# Nanobody substitutions against a Pisolithus heterokaryon incompatibility domain-containing protein

Target sequence: MKLLNVEAVLDQDKGITHARPEIITELDDQTTRYAILSHRWGAEVSYEEMIGLMKMEEHEREEIRQRQGYRKIIKSCEQAMKDGYKWLWNDTCCIDKRSSSELSEAINSIFRWYRNAQVCYTYLHDLDRPTLPPR

Starting nanobody (both chains are numbered sequentially, without an antibody scheme): EVQLQASGGGLVQAGGSLRLSCAASRSIRSILISGWYRQAPGKQRELVASILSTGMILYPDSVKGRFAISRDNAENTVYLQMNSLKPEDTAVYYCNTLASSRRDFWGQGTQVTVSS

Predicted structure:
């Protein structure tokens, strides 16, 4: 499964440019501790947009950064860092929907990916803070 | 205790349609994903449709374009519309809802039989 590197995403959002950290990494859901972001809010950010963000012109980048989907990813990365998670999953930016092999993997694995998550972040109505699901 | 009730199965001719319903006995908070599985005798259970809390929908190639999953949150019900049914779609169909990483609910199953 593809996972967001929480620290790399937050560094990128702060304008800390680095040649090194990939914001998305392929990892094994059975051996990796990760959080899942489980809500959809407004305009979402795709896989291609997320990996291409630093290569875009400033106006294109800022348009994406103003999206509710982007802001929700950033707030979830902040919460994940506070909770001690290095990795975050989100369906809109962690699945390359143009790849038939990634769609096939997601189809066969999606319930397992949710079951193996350490925590699932959900947003209650208009609150800009994730909540933990009930036990 | 929440229970899932699957219904709408039956006998149908090839090329026909069925609509399955999966009703929860009460509201389930913090739904992450719902889906439909099927199992034919002597075969492994397979996912045939899933709908995420985000509204993302996934189908395997074997049913894509023929099956449609939907959710009615007001009715606590997940639907599976099955069109252009084939004899190989004959199976027991099970609904599943995962709420948080630890609350995993299963329906009893409903038989679908497609005759030629």
């Amino acid at each position: 499964m593809k996972l967001l590197n929480v620290e790399a995403v937050l560094d990128q959002d702060k304008g800390i440019t680095h040649a090194r950290p990939e914001i998305i990494t392929e990892l094994d859901d059975q051996t990796t501790r990760y959080a899942i972001l489980s809500h959809r809010w407004g305009a979402e950010v795709s896989y291609e947009e997320m990996i291409g963000l630093m290569k875009m012109e400033e106006h294109e980048r800022e348009e994406i950064r103003q999206r509710q989907g982007y802001r929700k990813i950033i707030k979830s990365c902040e919460q994940a860092m506070k909770d001690g998670y290095k990795w975050l999953w989100n369906d809109t930016c962690c699945i390359d929907k143009r790849s038939s092999s990634e769609l096939s993997e997601a189809i066969n694995s999606i319930f397992r990916w949710y079951r193996n998550a350490q925590v699932c972040y959900t947003y209650l109505h208009d609150l800009d803070r994730p909540t933990l699901p009930p036990r | 205790e929440v229970q899932l009730q699957a219904s709408g199965g039956g006998l149908v001719q090839a090329g026909g349609s069925l609509r399955l319903s999966c009703a929860a006995s009460r509201s389930i908070r913090s739904i992450l994903i719902s889906g439909w599985y099927r199992q034919a005798p002597g075969k492994q259970r397979e996912l045939v449709a899933s709908i995420l809390s985000t509204g993302m929908i996934l189908y395997p190639d074997s049913v894509k374009g023929r099956f449609a999953i939907s959710r009615d949150n007001a009715e606590n019900t997940v639907y599976l519309q099955m069109n252009s049914l084939k004899p190989e779609d004959t199976a027991v169909y099970y609904c599943n809802t995962l709420a948080s990483s630890r609350r995993d609910f299963w329906g009893q199953g409903t038989q679908v039989t497609v005759s030629s």

All structures and outcomes here are computed predictions rather than measurements, so real binding may differ.

## R29D, L52S and T54S

Together, R29D, L52S and T54S are predicted to stabilize the complex. In CDR2, L52 lies against target D91, I110 and Y114, whereas S52 hydrogen bonds to D91. S54 keeps threonine's hydrogen bond to D91 and trades its packing for a backbone hydrogen bond with target H39. Small hydroxyl side chains plausibly suit the carboxylate, though no substitution is isolated. CDR1 position 29 has no consistent partner either way, and binder N96 loses its bond to target R115. This mutant becomes the baseline.

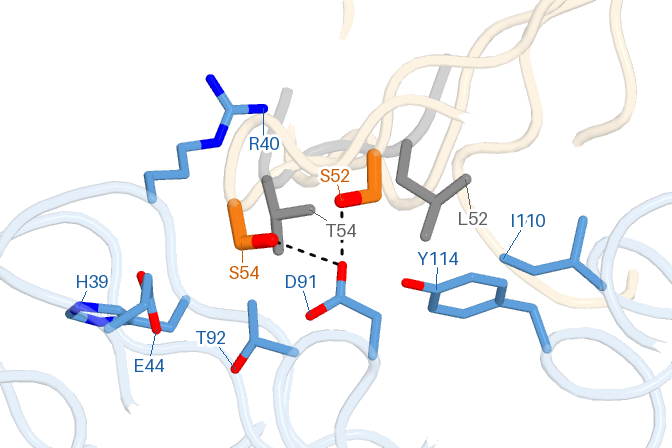
T54S and L52S, with old side chains in gray and new in orange, beside target H39, D91, I110 and Y114 in blue. Dashes in these pictures mark polar contacts in a single prediction; the description keeps to bonds found in a majority of the models.

## L32I

L32I, in CDR1, is predicted to destabilize the complex. Leucine rests on target Y114, and isoleucine keeps that contact while also reaching C120. The contacts do not explain the loss, and L32 stays.

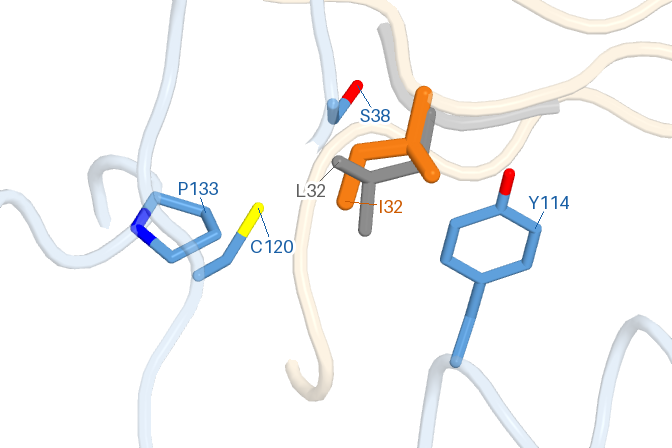
L32I with target S38, Y114, C120 and P133.

## I33N, L58F and D104S

Strong destabilization is predicted for I33N, L58F and D104S, and the mutant cannot be reliably placed on the target. In the baseline, CDR1 residue I33 covers target I110, F111 and Y114, CDR2 residue L58 meets target A106, I107 and I110, and CDR3 residue D104 forms a salt bridge with target R115. Added polarity, added bulk or the missing charge could each be responsible. None is kept.

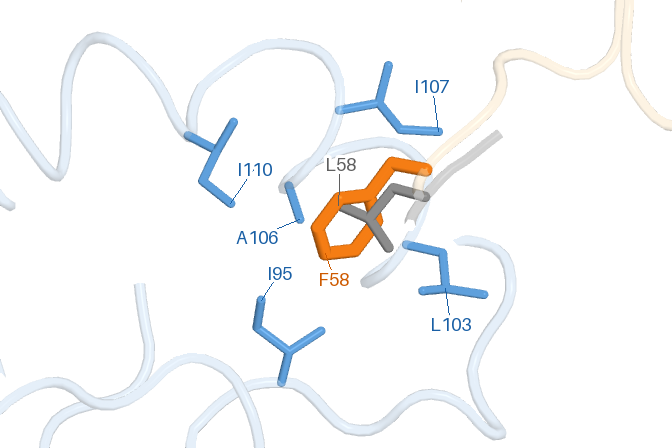
L58F among target I95, L103, A106, I107 and I110.

## I33V, S52T and L98V

I33V, S52T and L98V leave predicted stability about the same. The shorter V33 loses target I110 but retains F111 and Y114. T52 preserves the hydrogen bond to target D91 and adds packing against D91 and Y114. In CDR3, V98 meets target F111 and R115 as leucine does. These conservative substitutions seem to preserve the essential chemistry, and the baseline stands.

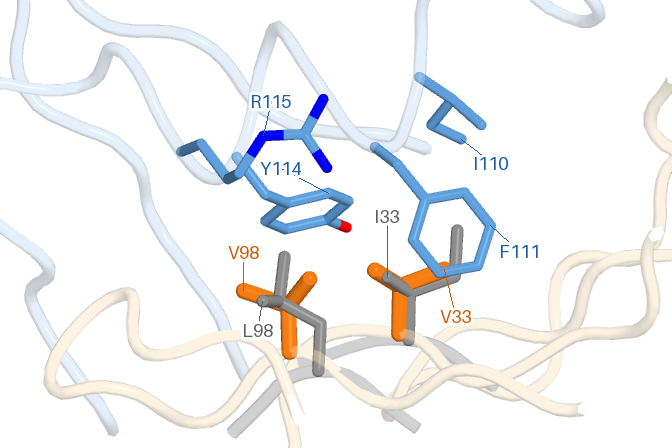
L98V and I33V beside target I110, F111, Y114 and R115.

## S34V, S54T and Y59W

The mutant carrying S34V, S54T and Y59W is predicted to destabilize the complex. Binder positions 34 and 59 only graze target F111 and I107, respectively, before and after. T54 still hydrogen bonds to target D91 and now presses against D91 and T92, but the backbone bond to H39 disappears. That loss may contribute, though the other substitutions cannot be excluded. The baseline is unchanged.

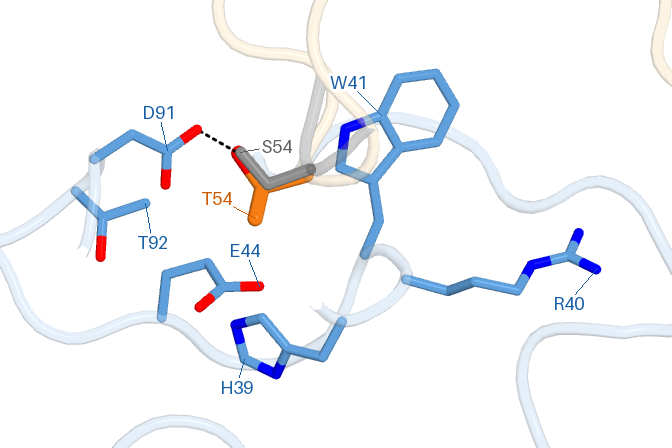
S54T with target H39, R40, D91 and T92.

## S54E

S54E alone is predicted to destabilize the complex greatly. Glutamate gives up serine's bonds to target H39 and D91 and instead lies against S38, H39 and T122. The nanobody shifts: its M56 and S100 find new contacts, while S52 and S53 lose their hydrogen bonds and L32 leaves target Y114. A longer, negative side chain is probably unwelcome beside the target's acidic D91. S54 stays.

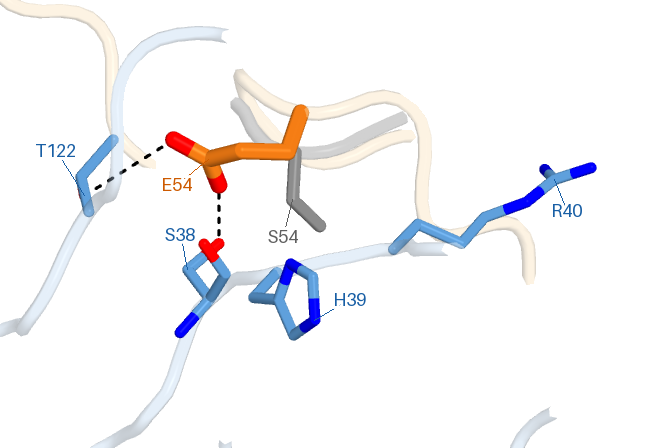
S54E near target S38, H39, R40 and T122, with the old binder overlaid on the new pose.

## S100R

Predicted stability is essentially unchanged by S100R. This CDR3 serine only brushes target P134, whereas arginine stretches across C120, T122, T131 and P133 and hydrogen bonds to T131 and the L132 backbone. The cost of ordering and desolvating a long, charged side chain may offset those gains. It is not carried forward.

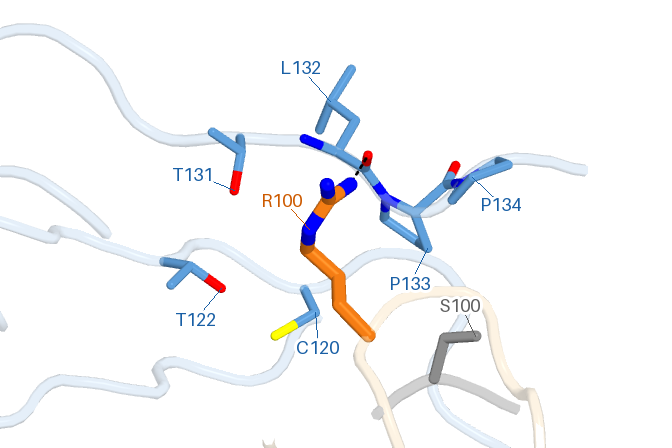
S100R with target C120, T122 and T131 through P134.

## L98V

On its own, L98V is predicted to be neutral. Both side chains contact target F111 and R115, and in the mutant binder S50 also settles against F111 and binder D104 against R115. A smaller aliphatic residue appears sufficient here, but the baseline keeps L98.

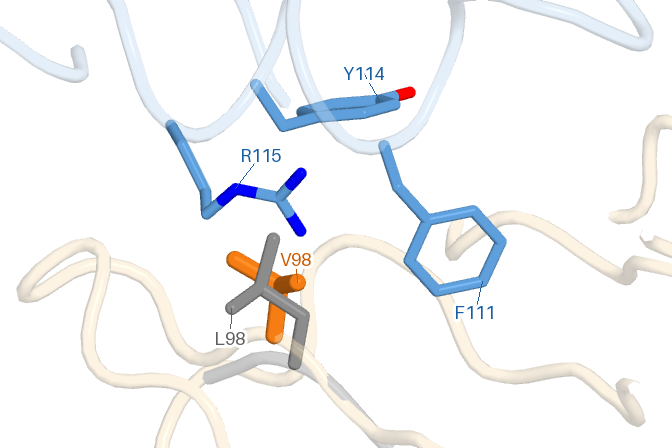
L98V beside target F111, Y114 and R115.

## I31Y, S53Q and M56W

Combining I31Y, S53Q and M56W makes little difference to predicted stability. CDR1 position 31 stays peripheral. Q53 retains serine's hydrogen bond to target S38, adds one to the H39 backbone and lies along H39 and R40. W56 keeps methionine's contacts with target D91, I95 and K97 and reaches I110, which binder L58 loses. Gains and losses may cancel, and none of these substitutions is adopted.

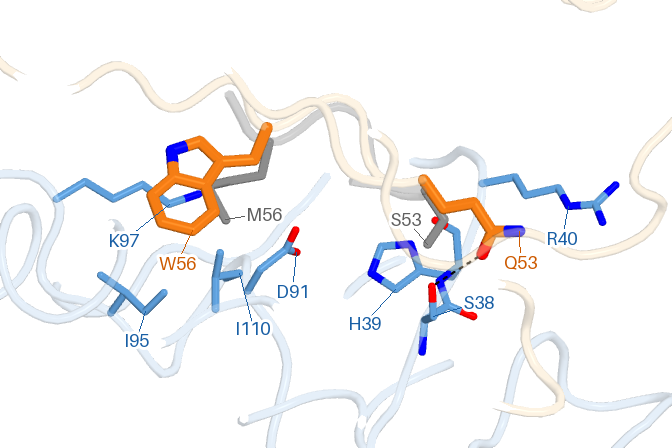
M56W and S53Q with target S38, H39, D91, I95, K97 and I110.

## S52Y, N96D and D104Q

S52Y, N96D and D104Q are predicted to destabilize the complex severely, leaving no trustworthy bound arrangement. In the baseline, S52 bonds to target D91, N96 rests on target F111 and D104 pairs with target R115. Tyrosine may crowd its site, aspartate may sit poorly against a nonpolar ring, and glutamine cannot form a salt bridge. Their effects cannot be separated, and the mutant is dropped.

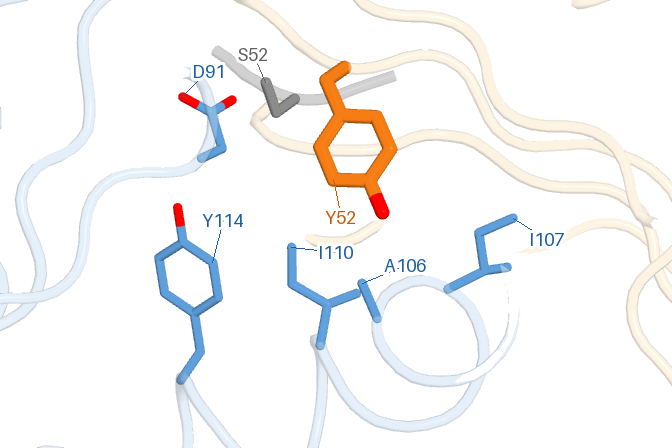
S52Y among target D91, A106, I107, I110 and Y114.

## I31L

No appreciable change in stability is predicted for I31L. Either side chain makes only glancing contact with target S38 and R40, consistent with a tolerant position at the rim. The baseline keeps I31.

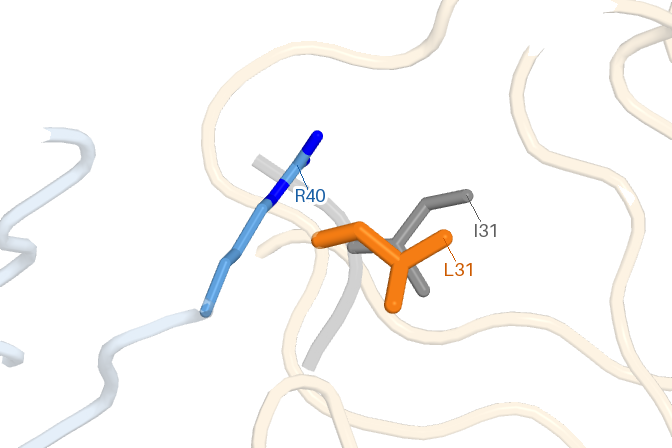
I31L beside target R40.

## S50G, S53A and S101R

With S50G, S53A and S101R, the complex is predicted to be about as stable as the baseline. G50 loses a faint contact with target F111, A53 loses the hydrogen bond to target S38, and R101 gives up serine's contact with target R115 without finding a lasting partner. Binder L58 also leaves target I107. These interactions appear dispensable in this setting, but the mutant is not adopted.

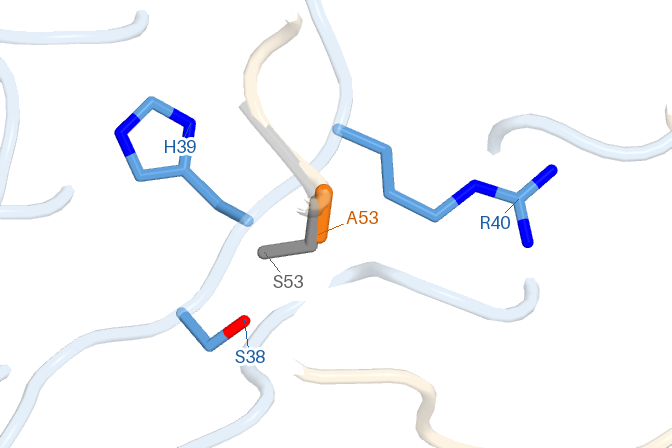
S53A with target S38, H39 and R40.

## S101D

S101D, in CDR3, is predicted to stabilize the complex. Where serine lies against target R115, aspartate meets T131 and hydrogen bonds to the L132 backbone through both its side chain and its own backbone. Binder L32 and L98 gain contact with target P134, and binder R102 with target L132. Aspartate is a good acceptor for backbone NH groups and may anchor this target loop against CDR3. The mutant becomes the baseline.

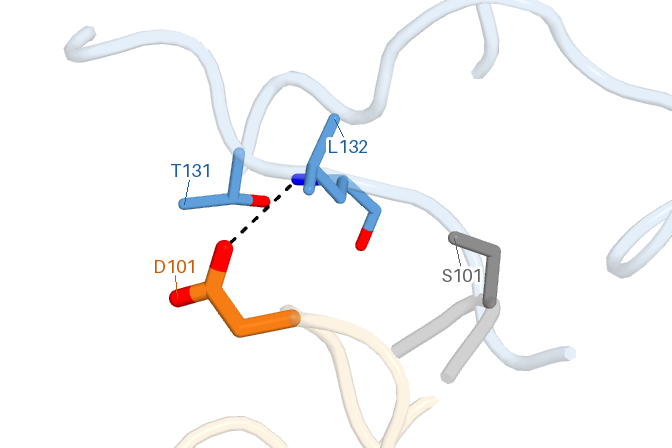
S101D beside target T131 and L132, with the old binder overlaid on the new pose.

## S52F, S54F and R102Q

A large destabilization is predicted for S52F, S54F and R102Q, with no dependable placement of the nanobody. The phenylalanines replace hydroxyls that bond to target D91, probably crowding that site too. In the baseline, R102 contacts target L132 and the like-charged R135 and makes a backbone bond with P133, so its replacement may also matter. None is retained.

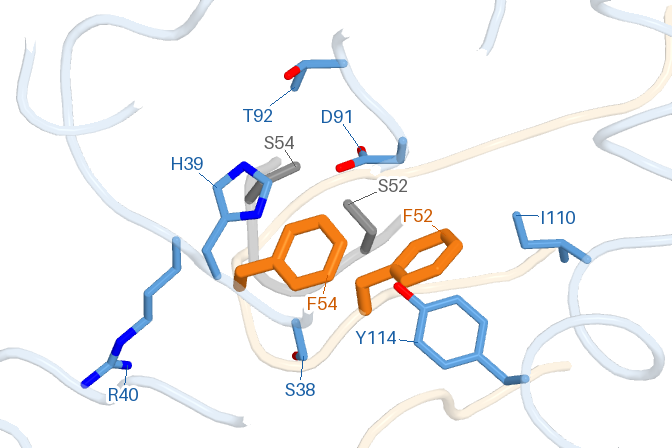
S54F and S52F with target H39, D91, T92, I110 and Y114.

## I31L, S52M and D104Q

The combination of I31L, S52M and D104Q is predicted to destabilize the complex sharply. L31 remains marginal. M52 trades the hydrogen bond to target D91 for packing against D91, I110 and Y114, much like the original leucine. Q104 loses the salt bridge and only skims target F111 and R115. Despite some new contacts elsewhere, binder L32 and L98 leave target P134, and binder D101 leaves target T131. Since I31L alone is neutral on the earlier baseline, S52M and D104Q are the likelier causes. The baseline stands.

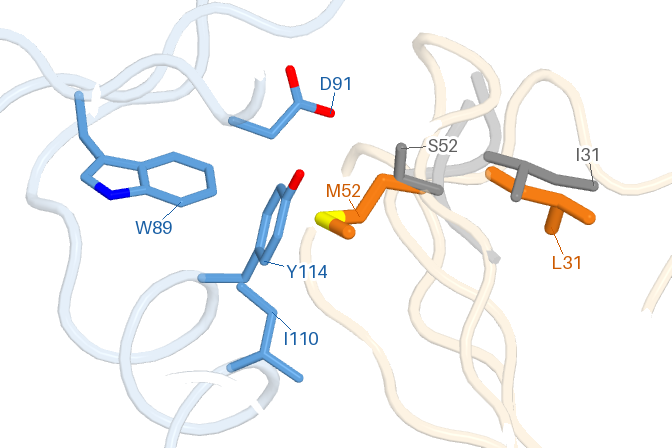
S52M and I31L with target W89, D91, I110 and Y114.

## S53Y, L98I and R102W

S53Y, L98I and R102W together are predicted to destabilize the complex. Y53 exchanges the hydrogen bond to target S38 for packing along S38, H39 and R40. I98 retains target F111 and R115 but loses P134. W102 leaves target L132 and P133, lying against R115, A117, V119, C120 and R135 and bonding to the Y114 and R115 backbones. Binder D101 loses target T131 and its backbone pairing with L132, while binder R71 approaches the like-charged target R40. Disengaging the target loop may outweigh the new packing, and the mutant is not kept.

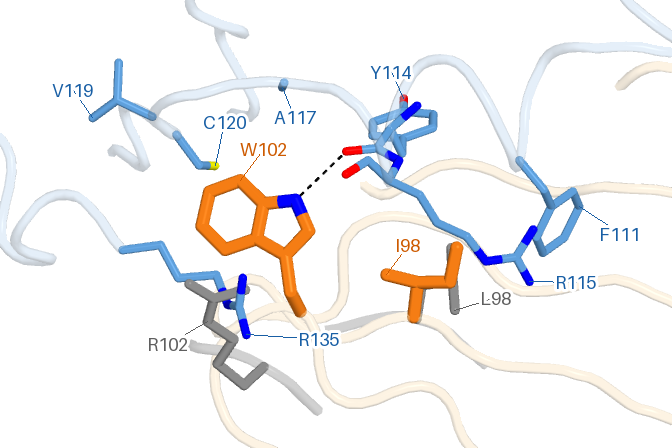
R102W and L98I with target F111, Y114, R115, V119 and R135.

## R29D, L52S, T54S and S101D

The best design carries R29D, L52S, T54S and S101D, which together are predicted to stabilize the complex greatly relative to the start.

Final sequence: EVQLQASGGGLVQAGGSLRLSCAASRSIDSILISGWYRQAPGKQRELVASISSSGMILYPDSVKGRFAISRDNAENTVYLQMNSLKPEDTAVYYCNTLASDRRDFWGQGTQVTVSS

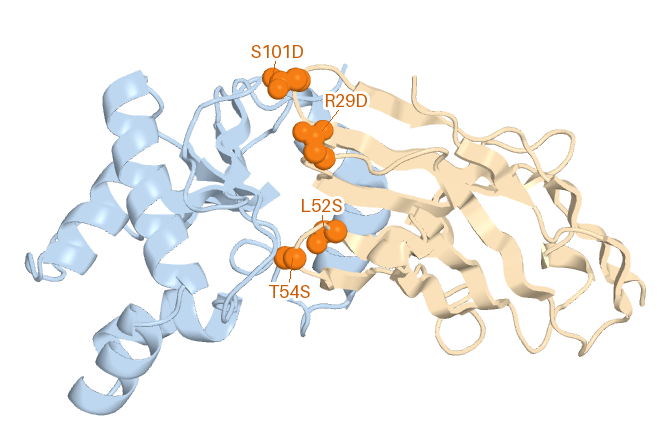
The whole final complex, with the target in pale blue, the binder in pale orange and the substituted side chains as orange spheres.

## What the predictions favor

The predictions favor a nonpolar binder surface over the target's helical I107, I110, F111 and Y114, supplied by L32, I33, L58, P60 and L98 with framework Y37 and L47. Beside target D91, they favor small hydroxyl side chains at binder positions 52 and 54, with serine at both in the best design. In CDR3, they favor aspartate at 101 against the target's L132 backbone, and probably an acid at 104 opposite target R115. Binder positions 31 and 100 tolerate the substitutions tried, and extra contacts alone do not ensure a predicted gain.

The clearest substitutions to avoid are S54E and L32I. Evidence from combined substitutions also argues against bulky residues at binder positions 52 and 54, removing the charge at 104, and drawing CDR3 away from the target's T131 to P134 loop.